Target, a putative restriction endonuclease domain-containing protein from Cyanobacteriota: MTALTLNINSIIKLTKEQFYQLCEENPDLKLERNAQGELIIMPPTGGETGRSNSSINAQIWFWNEQRQLGEVFDSSTGFTLPSGSDRSPDVSWVEKSRWDALTKEQKERFIPLCPDFVIEILSPNDSLKKTQQKMQEYIENGCSLGWLLNRKKQEVEIYRPGKDVEVLNSPQNLYGEDILPGLIVNLQKIWA

Starting design, a 64-residue minibinder: SEEEWLARFFDRFYQANLKEEIKTMSREEKREVLDRYRDVLDRNFPDEQLLKELLRRIYREVLG

Co-folded model of the target and the binder:
């Protein structure tokens, strides 16, 4: 099943609260909204994408437990971007001072900021072009570092503010740079 | 199945978002919203029988 994009504004323009409730009522689906308010419906993740997500998330979580520089989030976490989009990156990280500045209520719902770091793992049914556009959106909304993992091409695209996208072929490791100091993510299990 | 998933999603969408929104509308206004809902579903899923059954149920519930 390919991701579906629906222009529901002709029926109803969902408020932020209505969209949140829709996501809560559909826990088996990954739902997003783009900046135009279109609803994006994504099917459940396949086993290879899920296995890759688990491996990467665990490595970043372990690094974050040692460094205590922020908070790590999984693919079930929603972020409302400054541009108005509602996104759920496969892996995300928010710097500690930005996380600590949120109210208790904000921490219990969709997080009203763009993460400092995001990872998207391209599944077989994802559009590469649409995922690349999503990565650019993260950067434009304040993300400092983004990784797009393409298992089909065995490539990683690295997104940084103000820089051209860097493409790496089958890298064994990825590095968190200045934003995630000392982070090294091993991709051996990703390149099957 | 994909048909069952779609039908469940759009039923929940109606129940959670549309039903309360149209509750205070006139009968004519309710029909206009439902017609727009049907148009979106028909445009995107023209051959989905479970969605057609869902729409028939919703029209009956709302308009009698």
């Amino acid at each position: 099943m390919t991701a579906l994009t629906l222009n529901i504004n002709s029926i109803i323009k969902l408020t932020k609260e209505q969209f949140y409730q829709l996501c809560e009522e559909n826990p088996d689906l990954k739902l997003e909204r783009n900046a135009q308010g279109e609803l994006i419906i994504m099917p459940p993740t396949g086993g290879e994408t899920g296995r890759s997500n688990s491996s990467i998330n665990a490595q970043i979580w372990f690094w974050n437990e040692q460094r205590q520089l922020g908070e790590v989030f999984d693919s079930s976490t929603g972020f409302t971007l400054p541009s108005g989009s509602d996104r759920s990156p496969d892996v995300s990280w928010v710097e500690k001072s930005r996380w600590d500045a949120l109210t208790k209520e904000q921490k219990e719902r969709f997080i009203p900021l763009c993460p400092d770091f995001v990872i998207e793992i391209l599944s077989p049914n994802d559009s590469l072009k649409k995922t690349q556009q999503k990565m650019q959106e993260y950067i434009e909304n304040g993300c400092s570092l983004g990784w797009l993992l393409n298992r089909k091409k065995q490539e990683v695209e690295i997104y940084r503010p103000g820089k051209d996208v860097e493409v790496l072929n089958s890298p064994q490791n990825l590095y968190g740079e200045d934003i995630l100091p000392g982070l090294i993510v091993n991709l051996q299990k990703i390149w099957a | 199945s994909e048909e069952e998933w779609l039908a469940r999603f759009f039923d929940r969408f109606y129940q959670a978002n549309l039903k309360e929104e149209i509750k205070t509308m006139s009968r004519e206004e309710k029909r206009e919203v439902l017609d727009r809902y049907r148009d979106v579903l028909d445009r995107n899923f023209p051959d989905e029988q479970l969605l057609k059954e869902l729409l028939r149920r919703i029209y009956r519930e709302v308009l009698g």

The site is a largely hydrophobic surface in the target's N-terminal region, where strand residues such as L4, L6, L31, L39 and I41 join helical residues such as I11 and L22. The binder covers it with its first two helices and a loop. Every structure and every effect on binding described here comes from computation, and none has been measured. Each mutant is compared with the baseline, the best design up to that point.

E2D shortens a glutamate at the start of binder helix 1 that rests against target M1. The model rates the mutant about level with the starting design, which stays the baseline. D2 has no lasting partner on the target, so the glutamate's contact probably contributes little.

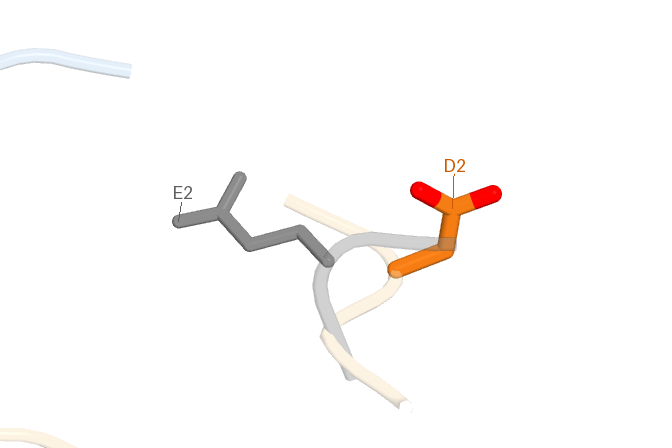
E2D, with the old binder laid onto the new pose, the old side chain gray and the new one orange; target residues, blue in close-ups, are too distant to draw here. Here and below, any dashes link polar atoms that lie close in one sampled model; a bond that most other predictions lack is treated as absent in the text.

W5M replaces a helix 1 tryptophan that lies against target L29. The mutant outperforms the baseline in silico, and the mutation is carried forward. M5 keeps the L29 contact and also reaches target M1, suggesting that a flexible nonpolar chain fits here better than a rigid indole.

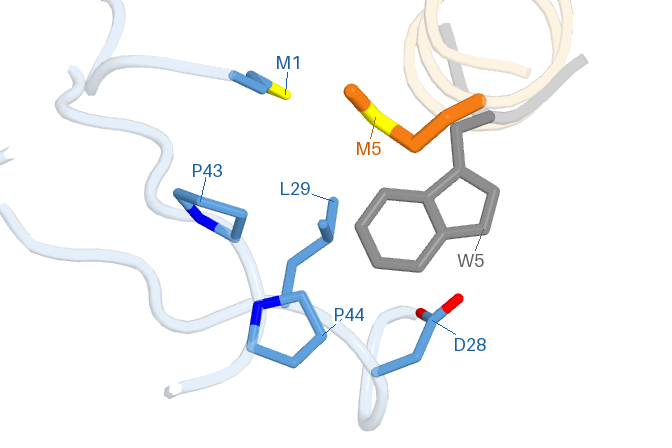
W5M with target M1, D28, L29, P43 and P44.

R12H changes a helix 1 arginine that hydrogen-bonds to target N26 and to the backbone of target E25. By the model, this mutant is less likely to bind, so R12 stays. The binder takes a different pose, in which H12 only grazes target E38. Histidine may be too short to make the arginine's bonds.

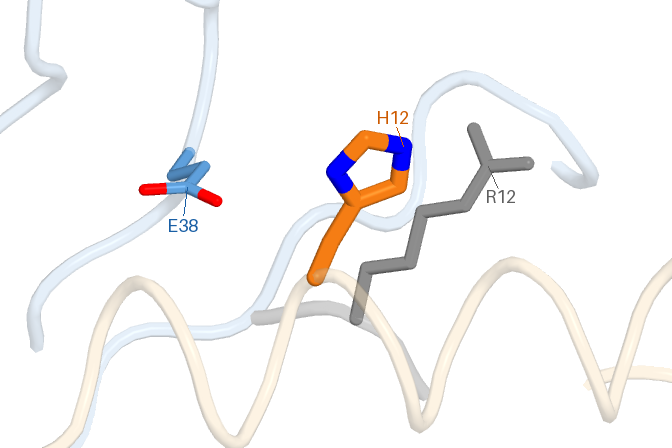
R12H and target E38, with the old binder laid onto the new pose.

In helix 2, Y37M replaces a tyrosine that sits on target I11. Binding becomes more likely in the model, and the baseline now carries W5M and Y37M. M37 still touches I11. Binder F13 trades its contact with target L14 for one with I11, and binder R36 gains a hydrogen bond to the I11 backbone. A slimmer, pliable side chain may let both helices settle around this isoleucine.

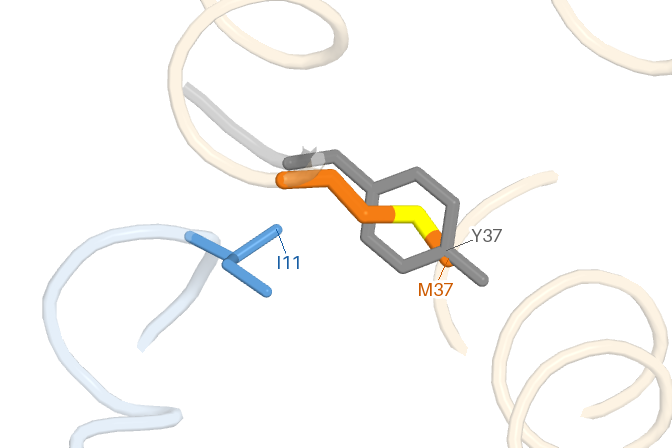
Y37M beside target I11.

F9Y adds a hydroxyl to a helix 1 phenylalanine surrounded by target L22, N26, L29, L31, L39 and I41. The mutant underperforms by a wide margin in silico and is dropped. The model cannot place it reliably, so there are no new contacts to read. The mostly nonpolar pocket probably has trouble accommodating a buried polar group.

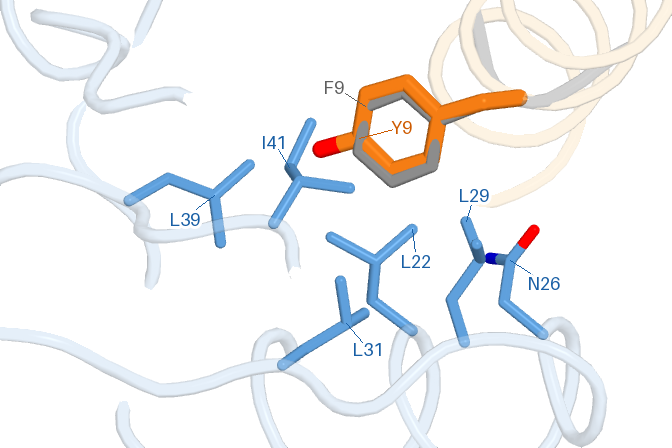
F9Y with target L22, N26, L29, L31, L39 and I41.

M37V puts a short, branched side chain in place of the methionine on target I11. Predicted binding is less likely, and the baseline keeps M37. V37 still meets I11, and binder R36 now leans on it too, so the contacts alone do not explain the decline. Valine's shorter reach or its lower helix propensity could be responsible.

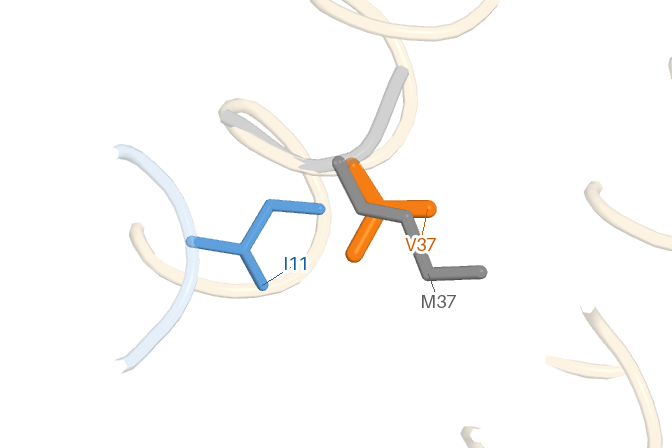
M37V beside target I11.

L6W enlarges a helix 1 leucine that only brushes target L4. In silico the mutant underperforms, and it is set aside. W6 presses against target L4 and I41, but binder F45 loses touch with target L6. The indole seems to gain its contacts at the expense of existing packing.

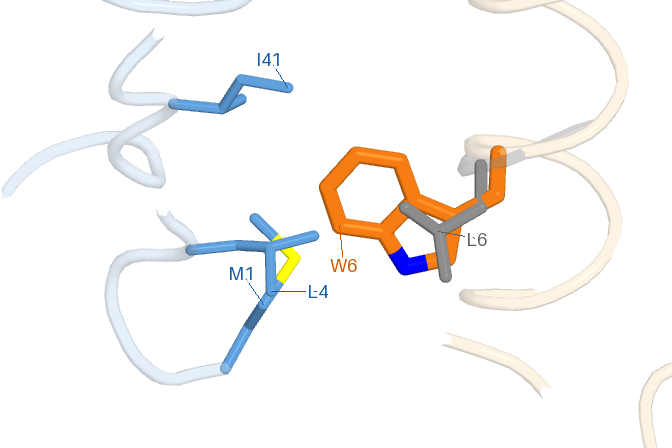
L6W with target M1, L4 and I41.

A16H replaces a helix 1 alanine at the fringe of target Q21 and E25. The modelled likelihood of binding hardly moves, and A16 is retained. H16 lies against E25 and hydrogen-bonds to it. Such a bond may add little because both partners could otherwise bond to water.

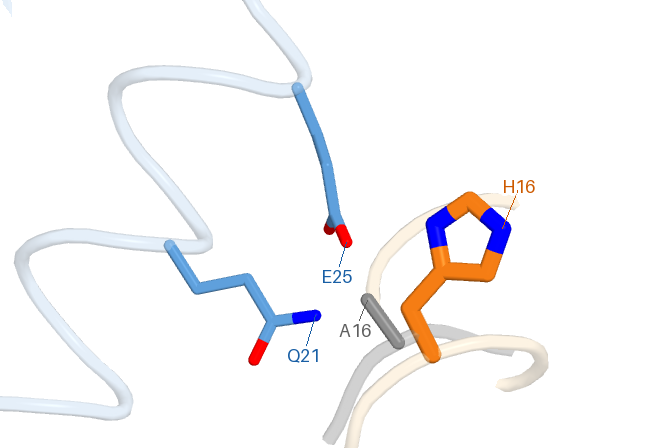
A16H with target Q21 and E25.

F9N swaps the ring in the pocket around target L22, L31 and I41 for a small amide. The model finds this mutant far less likely to bind, and F9 stays. No dependable pose emerges. Asparagine would leave much of the pocket empty and, like tyrosine, bring a polar group among nonpolar side chains.

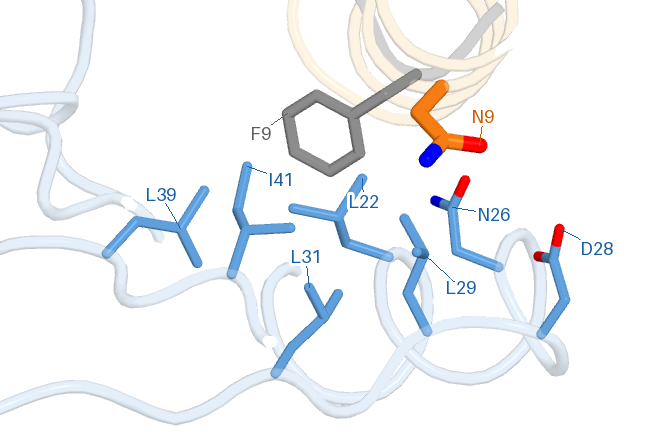
F9N laid onto the earlier design's pose, with target residues including L22, L29, L31, L39 and I41.

F13I changes a helix 1 phenylalanine that touches target I8, I11, I12 and L22. The mutant underperforms heavily in silico and is not kept. I13 reaches only L22. Binder N17 and E21 lose their hydrogen bonds to target Q18, and binder R36 loses its bond to the I11 backbone. The ring apparently spans this patch and helps hold its neighbours in position.

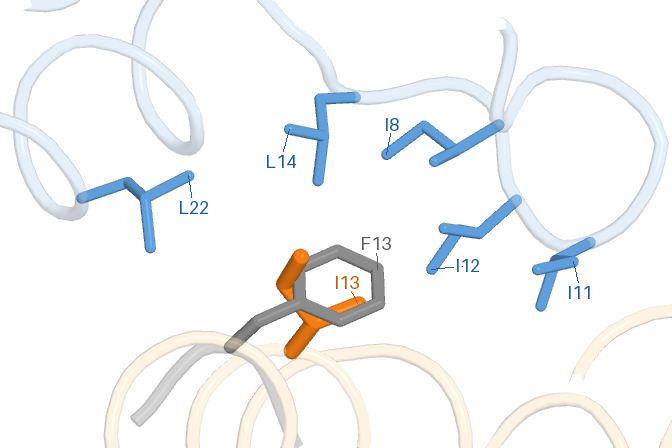
F13I with target I8, I11, I12, L14 and L22.

E21V removes a helix 1 glutamate that rests on target I12 and hydrogen-bonds to target Q18. The computed result is essentially a tie, leaving the baseline unchanged. V21 keeps the I12 contact without the hydrogen bond, which suggests that this bond is dispensable.

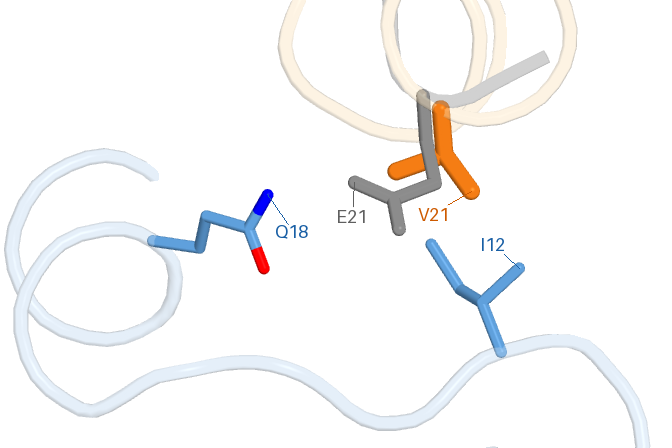
E21V with target I12 and Q18.

L18W puts tryptophan where a helix 1 leucine nestles against target I11 and I12. Binding is much less likely by the model, and L18 remains. The mutant's placement is too uncertain to assign contacts. The indole is plausibly too large for the space beside the two isoleucines.

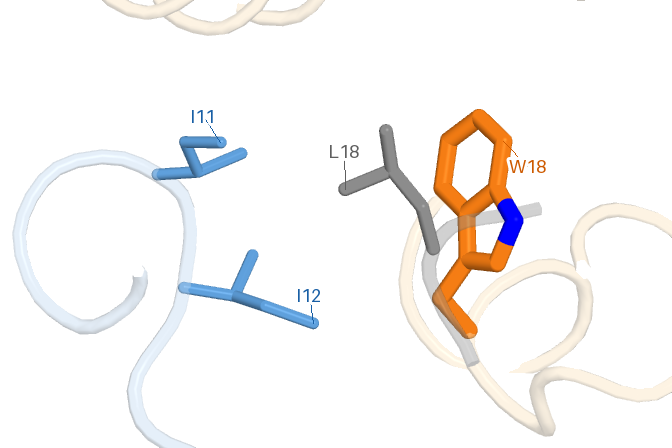
L18W laid onto the earlier design's pose, with target I11 and I12.

F13V substitutes valine for the ring that spans target I8, I11, I12 and L22. It underperforms severely in silico, so the baseline keeps F13. V13 touches only L22, and binder N17 and E21 again lose their bonds to target Q18. Target M1 now meets binder E2 and L6 instead of M5, hinting at a shifted helix. As with isoleucine, hydrophobicity without the ring's reach seems insufficient.

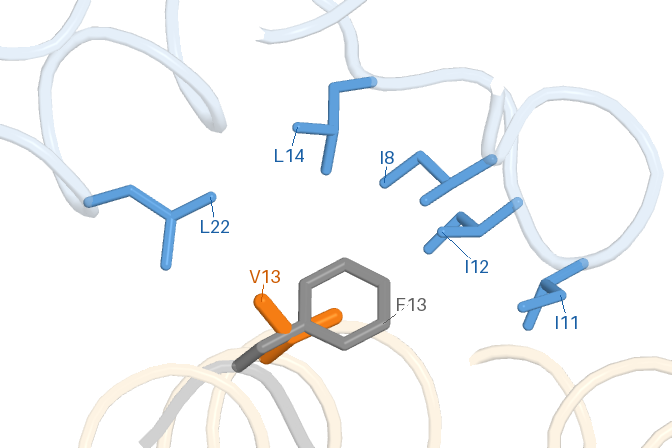
F13V with target I8, I11, I12, L14 and L22.

R36W replaces a helix 2 arginine that lies along target S10 and hydrogen-bonds to the backbone of S10 and I11. The model makes this mutant far less likely to bind, and it is discarded. It yields no trustworthy pose. A bulky indole probably cannot reproduce the bonds that a long chain tipped with guanidinium makes to the backbone.

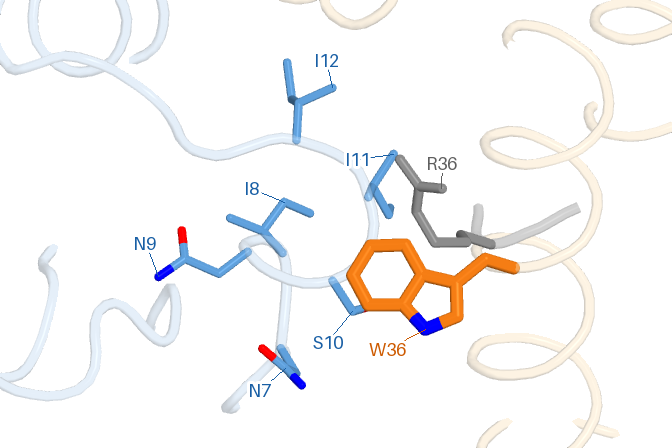
R36W laid onto the earlier design's pose, with target N7 through I12.

N17I changes a helix 1 asparagine that touches target L14 and hydrogen-bonds to the backbone of target Q18. The mutant outperforms the baseline in silico, and N17I joins W5M and Y37M. I17 sits against target Q18 and Q21, while binder A16 now rests on target E25. Packing along these side chains, perhaps helped by a more stable helix, appears to outweigh the lost bond.

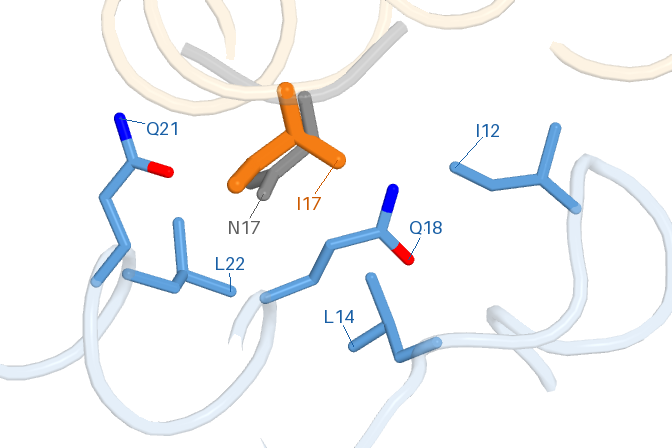
N17I with target I12, L14, Q18, Q21 and L22.

M37E introduces a charge where the methionine covers target I11. This mutant underperforms greatly in silico, and M37 is kept. E37 still contacts I11, and binder L6 gains a contact with target L4, so lost contacts do not account for the result. The likely cost is stripping water from a carboxylate beside a nonpolar side chain.

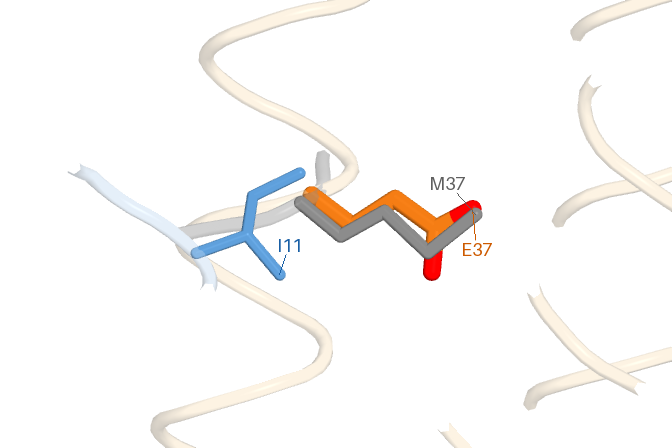
M37E beside target I11.

The best design carries W5M, Y37M and N17I, has a confidently predicted interface, and is far more likely to bind than the start, by the model: SEEEMLARFFDRFYQAILKEEIKTMSREEKREVLDRMRDVLDRNFPDEQLLKELLRRIYREVLG

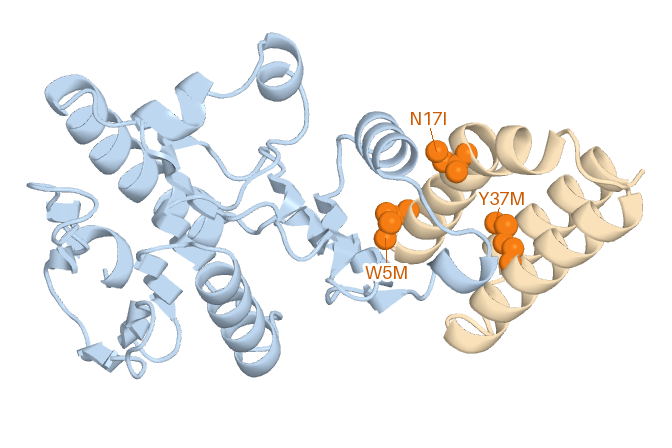
The final complex, with the target pale blue, the binder pale orange and the side chains that differ from the start as orange spheres.

The predictions favor a binder anchored by two phenylalanines: F9 in the pocket lined by target L22, L29, L31, L39 and I41, and F13 across target I8, I11, I12 and L22. Around target S10 to I12, they favor leucine at binder position 18, arginine at 36 for its backbone hydrogen bonds, and flexible, nonpolar methionine at 37. Medium-sized hydrophobic side chains also suit binder positions 5 and 17, where methionine and isoleucine are preferred. Binder positions 2, 16 and 21 tolerate the mutations tried, and making or losing a hydrogen bond at 16 or 21 has little predicted effect.

The changes to avoid in the binder, by the model, are polar groups at 9, smaller branched side chains at 13, histidine at 12, tryptophan at 6, 18 or 36, and valine or especially glutamate at 37.